The starting design is an antibody Fv modelled against a DUF6036 domain-containing protein from the Terrabacteria group. All structures and outcomes here come from prediction, and none has been measured.

Target sequence: MDKTPLFAELNDNLANENITLEIICAGGFVLEYYNLRGTQDVDAFYTENEKIRNIIQQVGEKYNANEPDELWLNNSVANMNRIPPRKICTPVFQFSHLTVLMPPLDYILGMKLESGRERDKHDSAEIIRRLKLIRGYRPKSV

Starting design: VH: QVQLVQSGAEVKKPGASVKVSCKAFGYDLTRVQIHWVRQAPGQGLEWVGWIRLGSGYIRYAQKFQGRVTMTRDTSISTAYMELSRLRSDDTAVYYCARLGGKFTVGLDSWGQGTMVTVSS VL: DIQMTQSPSSVSASVGDRVTIACQASQYVSNVLNWYQQRPGKAPQLLIYAADKLQSGVPSRFSGSGSGTDFTLTINSLQPEDFATYYCQQGYKSSYTFGGGTKLEIK

A model of the two together, with the target as the first chain:
Amino acid sequence: MDKTPLFAELNDNLANENITLEIICAGGFVLEYYNLRGTQDVDAFYTENEKIRNIIQQVGEKYNANEPDELWLNNSVANMNRIPPRKICTPVFQFSHLTVLMPPLDYILGMKLESGRERDKHDSAEIIRRLKLIRGYRPKSV
Amino acid sequence: QVQLVQSGAEVKKPGASVKVSCKAFGYDLTRVQIHWVRQAPGQGLEWVGWIRLGSGYIRYAQKFQGRVTMTRDTSISTAYMELSRLRSDDTAVYYCARLGGKFTVGLDSWGQGTMVTVSS
Amino acid sequence: DIQMTQSPSSVSASVGDRVTIACQASQYVSNVLNWYQQRPGKAPQLLIYAADKLQSGVPSRFSGSGSGTDFTLTINSLQPEDFATYYCQQGYKSSYTFGGGTKLEIK
């Protein structure tokens, strides 16, 4: 599912409140970006406050994207102590008030291998297959 | 899996108000987002607004701002659209429709329509 | 509001024909464009969402394409049940607007 319209509307609503936001994608959305599997939400690293949460909620309501207990864009599973360095991330969207960064697959693989959850084991296998197939894949660093 | 059933036809005089209901049946009714779309005889489709049953969040088309009120009763899974200060050009079939799955704005389930006739 | 212009307003075609219907937005709408079929006396039915995604249960002879401002609905090998009116609809950002419709008639 293309989530570009949600991010564009998120930017417009942030602009209306004169708020800037940078997110670094995580979890299943990274796998969706790299065409490994789809996901039902966008997990990301970002600092949240009440205004930002309300703006995210409003966008999700339009697109039927929120769950009763979780917003379409959330940081509920993102460990801020494990945030990817900005320099290794690729900018996916650079709007006026919203920047969306995507970490490389090998960084996400590292996080999933440490997790040990069953879904993370499956995802790790898919990532490893993709990295071996494209041969010489490197994160954006240096 | 959501089915929508609307209230019956209405005949009104200019200046009156009309309130049309749309009852939702099925599963996951707290997520249901109901859109209202009207169609004048022989004419195209016109969006009026939407309401989410669970939260009550609303949006109205600019043309109807100030004349339309959308409400809901969660205990009976019913959305309402009230249009005030009716004019003869408000004569139309009024449809309710639900938004399809996540991350979409497509209306994938429609009520049967409610004819509202405004005549003196 | 974003205006949606459909062309043609009507078309005559025969069973088995290929028909193309165009929809143009007055402003950029990304891929937030839907297509509906409405048979006489019936409520509209969703055919295509997100410009090119086929709704569940819709025959594969229907397809959509385009992004930004220019969109196309294509019906391959028309069937008798396809003679109806077709509407495009944009839902980008805070507004929703429908095209004026295209009536597909039997030749």

Numbering is sequential along each chain and follows no antibody scheme. Binder residues are marked heavy-chain or light-chain, and numbered residues without a chain belong to the target.

The heavy chain sits over the target helix carrying Q57, E61, K62 and Y63, and over the following loop from N64 to E67. Heavy-chain F103, in CDR-H3, nestles among M1, K3, L6, Q40 and A65. The light chain meets the N-terminal helix at P5 and D12 and also reaches K62. Each candidate is built on and compared with the baseline, the best design so far.

## Heavy-chain position 50

Substituting W to R at position 50, in CDR-H2, is predicted to be neutral. Tryptophan rests against E61 and K62, while arginine keeps only the K62 contact and forms no salt bridge with nearby E61. The indole seems dispensable, but the charge brings no evident gain, so tryptophan stays.

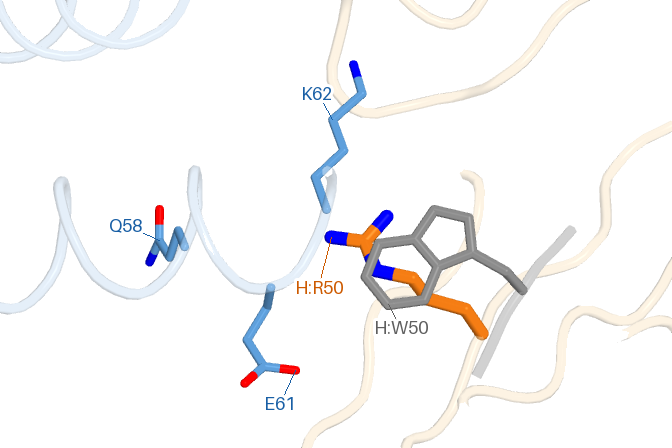
W to R at heavy-chain position 50, with the old side chain in gray, the new one in orange and target Q58, E61 and K62 in blue. Each close-up shows one of several predicted models, with close polar atoms joined by dashes; the text counts only contacts that most of the models share.

## Light-chain position 30

The candidate with S to Y at position 30, in CDR-L1, outperforms the baseline in silico by a wide margin. Serine only grazes P5, whereas tyrosine lies against T4 and A8. The ring probably covers a part of the N-terminal helix that serine is too short to reach. This candidate becomes the baseline.

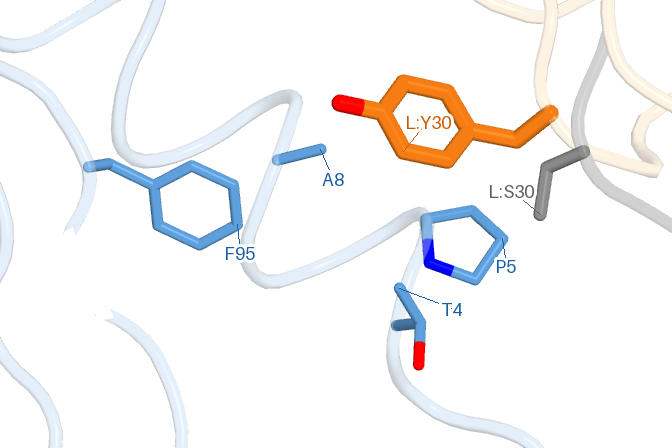
S to Y at light-chain position 30, beside target T4, P5, A8 and F95.

## Heavy-chain position 52

Changing R to N at position 52, in CDR-H2, is predicted to be beneficial. Arginine packs against E61, forms a salt bridge with it, and hydrogen-bonds to its backbone and to N64. Asparagine makes only hydrogen bonds, to the side chain and backbone of E61.

Other contacts shift too. Heavy-chain S55 gains a hydrogen bond to E61. The backbones of heavy-chain R31 and light-chain K93 gain bonds to N64 and E9, respectively, while those of heavy-chain G101 and light-chain Y92 lose theirs to N64 and K62. The compact amide may let the loop settle around E61 well enough to outweigh the lost charge pair. Asparagine is carried forward.

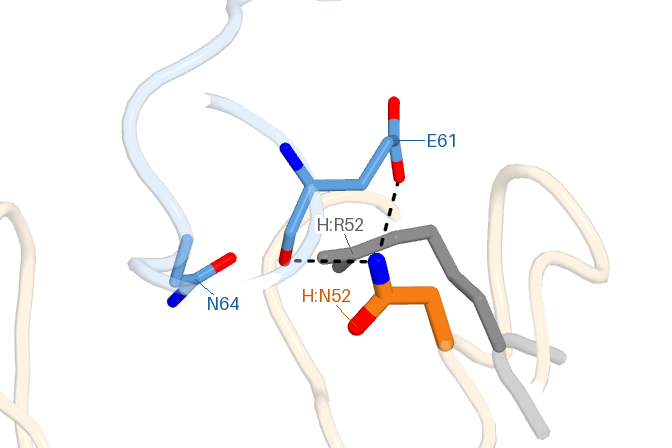
R to N at heavy-chain position 52, with target E61 and N64.

## Heavy-chain position 99

With L to D at position 99, in CDR-H3, the design performs about the same in silico. Leucine brushes K62, Y63 and N64, and aspartate bonds to N64 through its own backbone, which requires no carboxylate. Heavy-chain G101 and light-chain Y92 gain hydrogen bonds, while heavy-chain R31, heavy-chain N52 and light-chain K93 lose others. These changes may simply cancel, and leucine is kept.

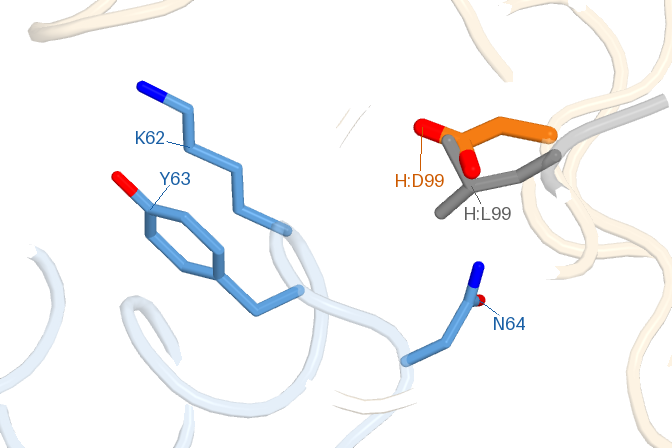
L to D at heavy-chain position 99, near target K62, Y63 and N64.

## Light-chain positions 93 and 96

This candidate combines K to G at position 93 with Y to F at position 96, both in CDR-L3, and it outperforms the baseline in silico. Glycine makes the same backbone hydrogen bonds to E9 and K62 as the lysine, whose initial salt bridge to D12 is already absent in the baseline. Phenylalanine leans on K62 as tyrosine does, and neighboring light-chain Y92 gains a hydrogen bond to the E9 backbone.

Glycine may free the loop to fit more closely, or removing the hydroxyl may make the ring easier to bury. Neither substitution is tested alone, so the credit cannot be divided. Both enter the baseline.

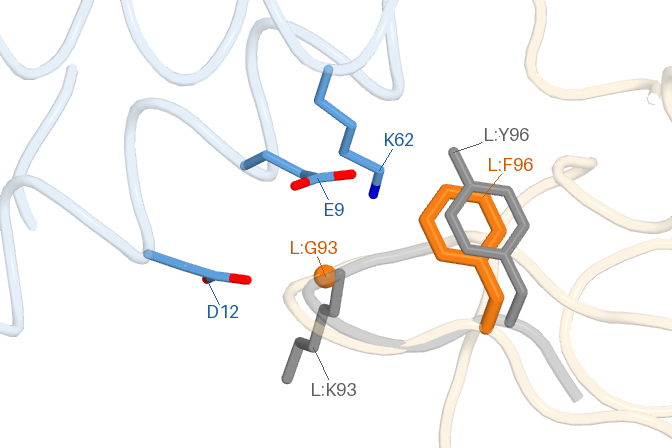
K to G at light-chain position 93 and Y to F at light-chain position 96, with target E9, D12 and K62.

## Heavy-chain position 101

The substitution G to Y at position 101, in CDR-H3, is predicted to be neutral. Glycine has marginal contact with Y63 and N64, and tyrosine finds no lasting partner on the target. A large ring apparently adds little without a surface to lie on. The baseline is unchanged.

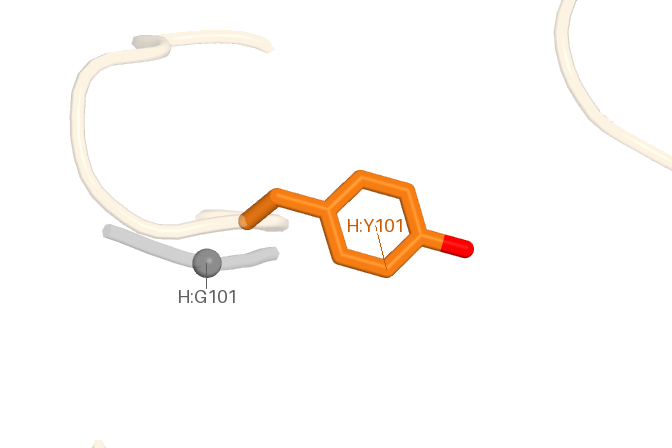
G to Y at heavy-chain position 101, with no target residue near enough to be drawn.

## Heavy-chain position 102

Exchanging K to S at position 102 leaves performance in silico about level. Lysine contacts A65 and forms a salt bridge with E67, and serine trades these for a hydrogen bond to the N64 backbone. Either the new bond compensates, or the salt bridge is worth little, as is common for charge pairs exposed to water. Lysine remains.

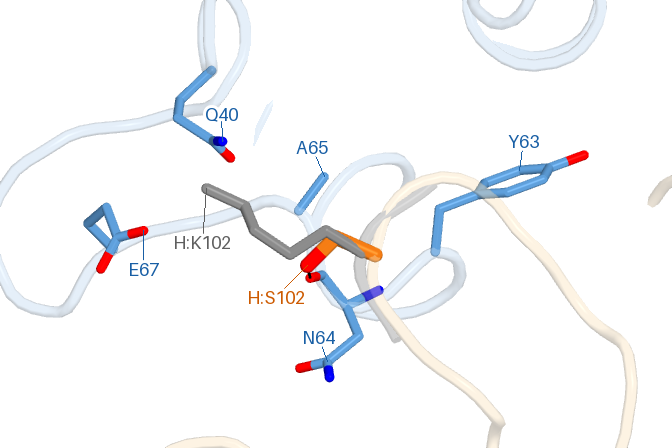
K to S at heavy-chain position 102, among target Q40, Y63, N64, A65 and E67.

## Heavy-chain position 33

In CDR-H1, Q to Y at position 33 is predicted to be deleterious. Glutamine hydrogen-bonds to the backbone of E61 and K62. Tyrosine instead presses against E61 and N64, and heavy-chain N52 also loses its bond to the E61 backbone. Carbonyls at the end of a helix are often free to accept hydrogen bonds, and a bulky ring probably serves them less well than the amide. Glutamine is retained.

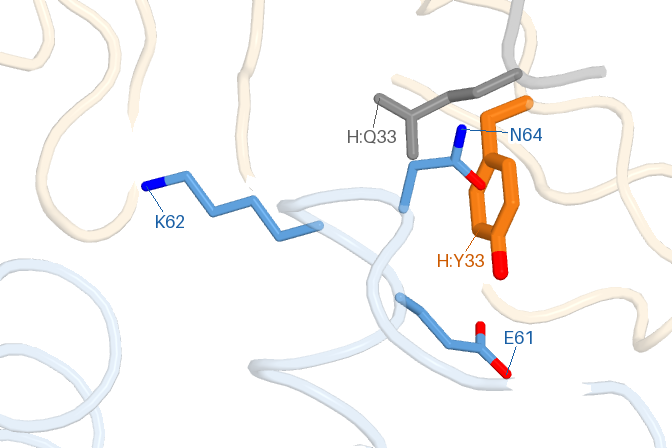
Q to Y at heavy-chain position 33, with target E61, K62 and N64.

## Light-chain position 92

A candidate carrying Y to F at position 92, in CDR-L3, roughly matches the baseline in silico. Tyrosine lies along A8 and E9 and hydrogen-bonds to their backbone and to D12. Phenylalanine loses those bonds but covers P5, A8 and E9, which suggests that the ring matters more than the hydroxyl. Tyrosine stays.

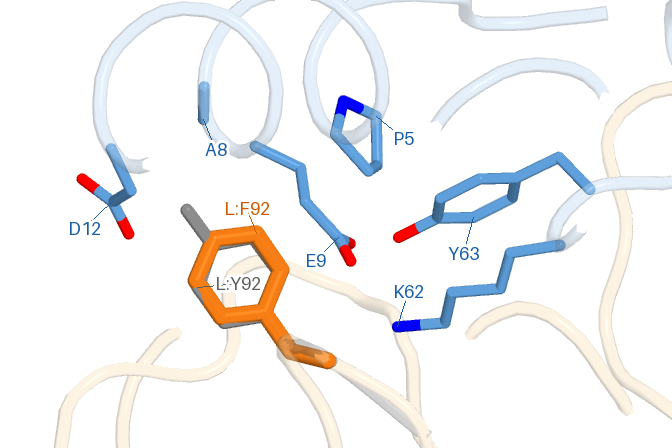
Y to F at light-chain position 92, beside target P5, A8, E9, D12, K62 and Y63.

## Heavy-chain position 33 and light-chain position 92

Pairing Q to N at heavy-chain position 33 with Y to V at light-chain position 92 gives a candidate that greatly underperforms in silico. Asparagine preserves the hydrogen bonds to the E61 and K62 backbone. Valine gives up the tyrosine's packing and hydrogen bonds on the N-terminal helix, leaving only a glancing contact with E9. The contacts point to the missing ring as the likelier cause, but the shorter amide is not tested separately and may contribute. Neither substitution is kept.

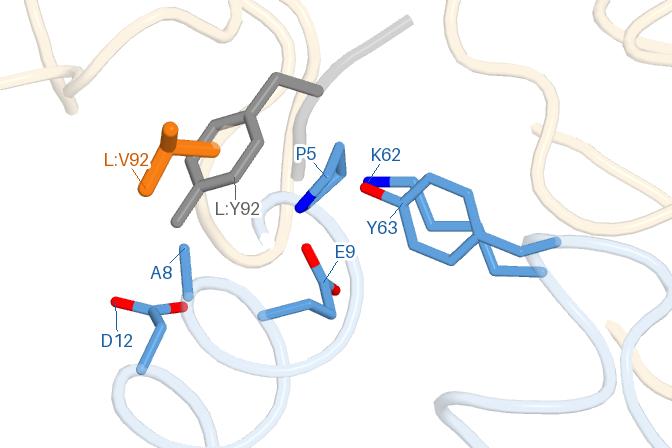
Y to V at light-chain position 92, with target P5, A8, E9, D12, K62 and Y63.

## Heavy-chain position 104

The prediction for T to V at position 104, in CDR-H3, is neutral. In the baseline, threonine only skims Y63, while the similarly sized but nonpolar valine rests on M1. A contact with the possibly mobile end of the target chain may be worth little. Threonine is kept.

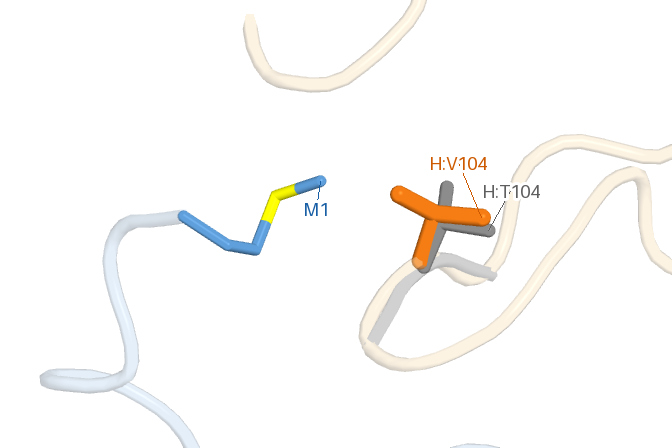
T to V at heavy-chain position 104, next to target M1.

## Heavy-chain position 57

Substituting Y to N at position 57, in CDR-H2, makes little difference in silico. The ring spans Q57 and E61, whereas asparagine touches only E61 and hydrogen-bonds to it. Heavy-chain N52 gains packing against E61 but loses its bond to that residue's backbone, and heavy-chain Q33 loses its bond to the K62 backbone. The trade appears even, and tyrosine remains.

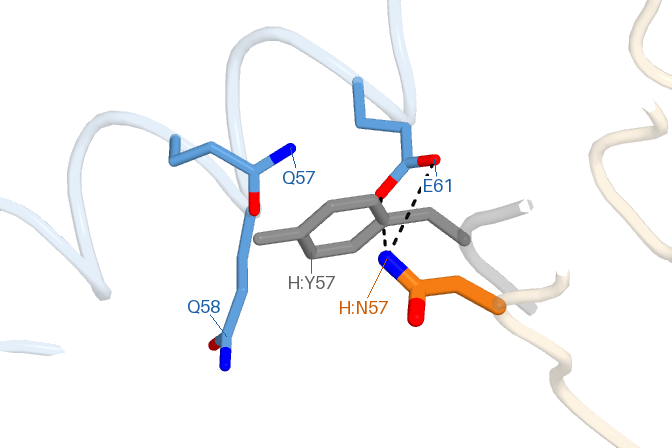
Y to N at heavy-chain position 57, with target Q57, Q58 and E61.

## Heavy-chain position 31

Changing R to Y at position 31, in CDR-H1, is predicted to be neutral. The salt bridge to E67 gives way to packing and a hydrogen bond with the same glutamate, and the tyrosine's backbone bonds to N64. E67 thus seems to accept an uncharged polar partner here. The baseline keeps arginine.

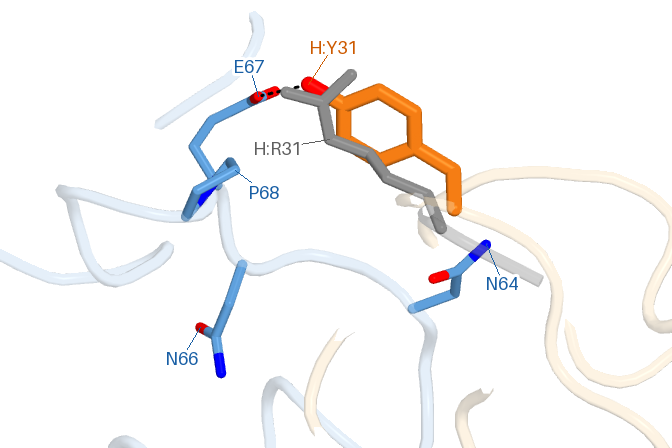
R to Y at heavy-chain position 31, near target N64, N66, E67 and P68.

## Heavy-chain position 105

With V to I at position 105, in CDR-H3, the candidate is on a par with the baseline in silico. Both branched side chains sit against Y63, and the extra carbon reaches no new partner. Valine appears sufficient and stays.

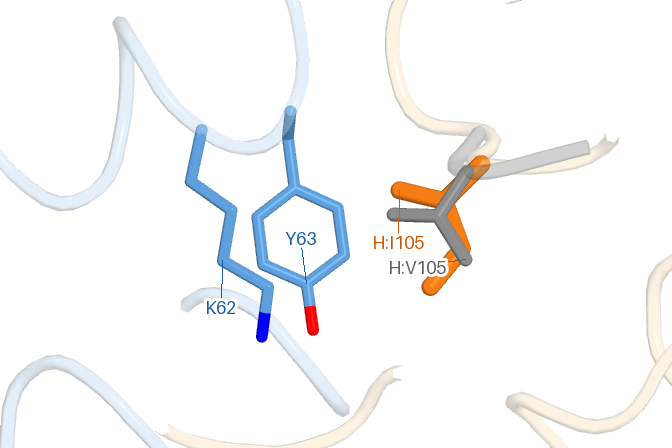
V to I at heavy-chain position 105, with target K62 and Y63.

## The best design and what the target favors

The best design carries R to N at heavy-chain position 52, together with S to Y at position 30, K to G at position 93 and Y to F at position 96 of the light chain. It far outperforms the starting design in silico, and its interface is predicted with confidence.

Final design: VH: QVQLVQSGAEVKKPGASVKVSCKAFGYDLTRVQIHWVRQAPGQGLEWVGWINLGSGYIRYAQKFQGRVTMTRDTSISTAYMELSRLRSDDTAVYYCARLGGKFTVGLDSWGQGTMVTVSS VL: DIQMTQSPSSVSASVGDRVTIACQASQYVYNVLNWYQQRPGKAPQLLIYAADKLQSGVPSRFSGSGSGTDFTLTINSLQPEDFATYYCQQGYGSSFTFGGGTKLEIK

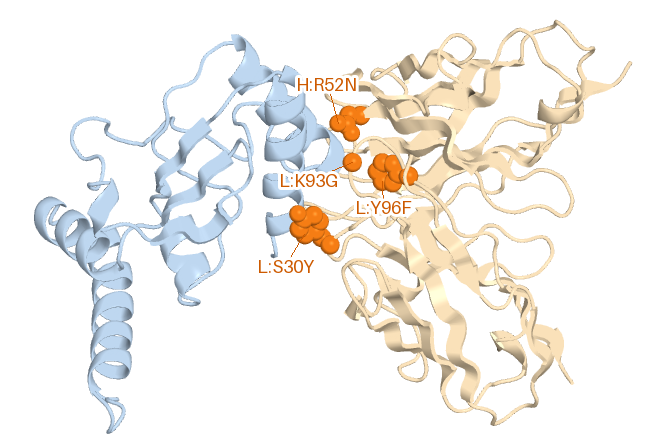
The whole final complex, with the target in pale blue, the binder in pale orange and the side chains that differ from the start as orange spheres.

Against the N-terminal helix, the predictions favor aromatic side chains: tyrosine at light-chain position 30, and tyrosine or phenylalanine at light-chain position 92. Near K62, they favor glycine and phenylalanine at light-chain positions 93 and 96, taken as a pair. Around E61 and the helix-end backbone, they favor neutral amides, with glutamine at heavy-chain position 33 and asparagine at heavy-chain position 52. Heavy-chain F103 packs extensively in the models but is never varied, and either valine or isoleucine suits Y63 at heavy-chain position 105.

Heavy-chain positions 31, 50, 57, 99, 101, 102 and 104 each tolerate the substitution tried, and neither salt bridge to E67 appears individually essential. The predictions argue against tyrosine at heavy-chain position 33, and most strongly against shortening that glutamine while also removing the ring at light-chain position 92.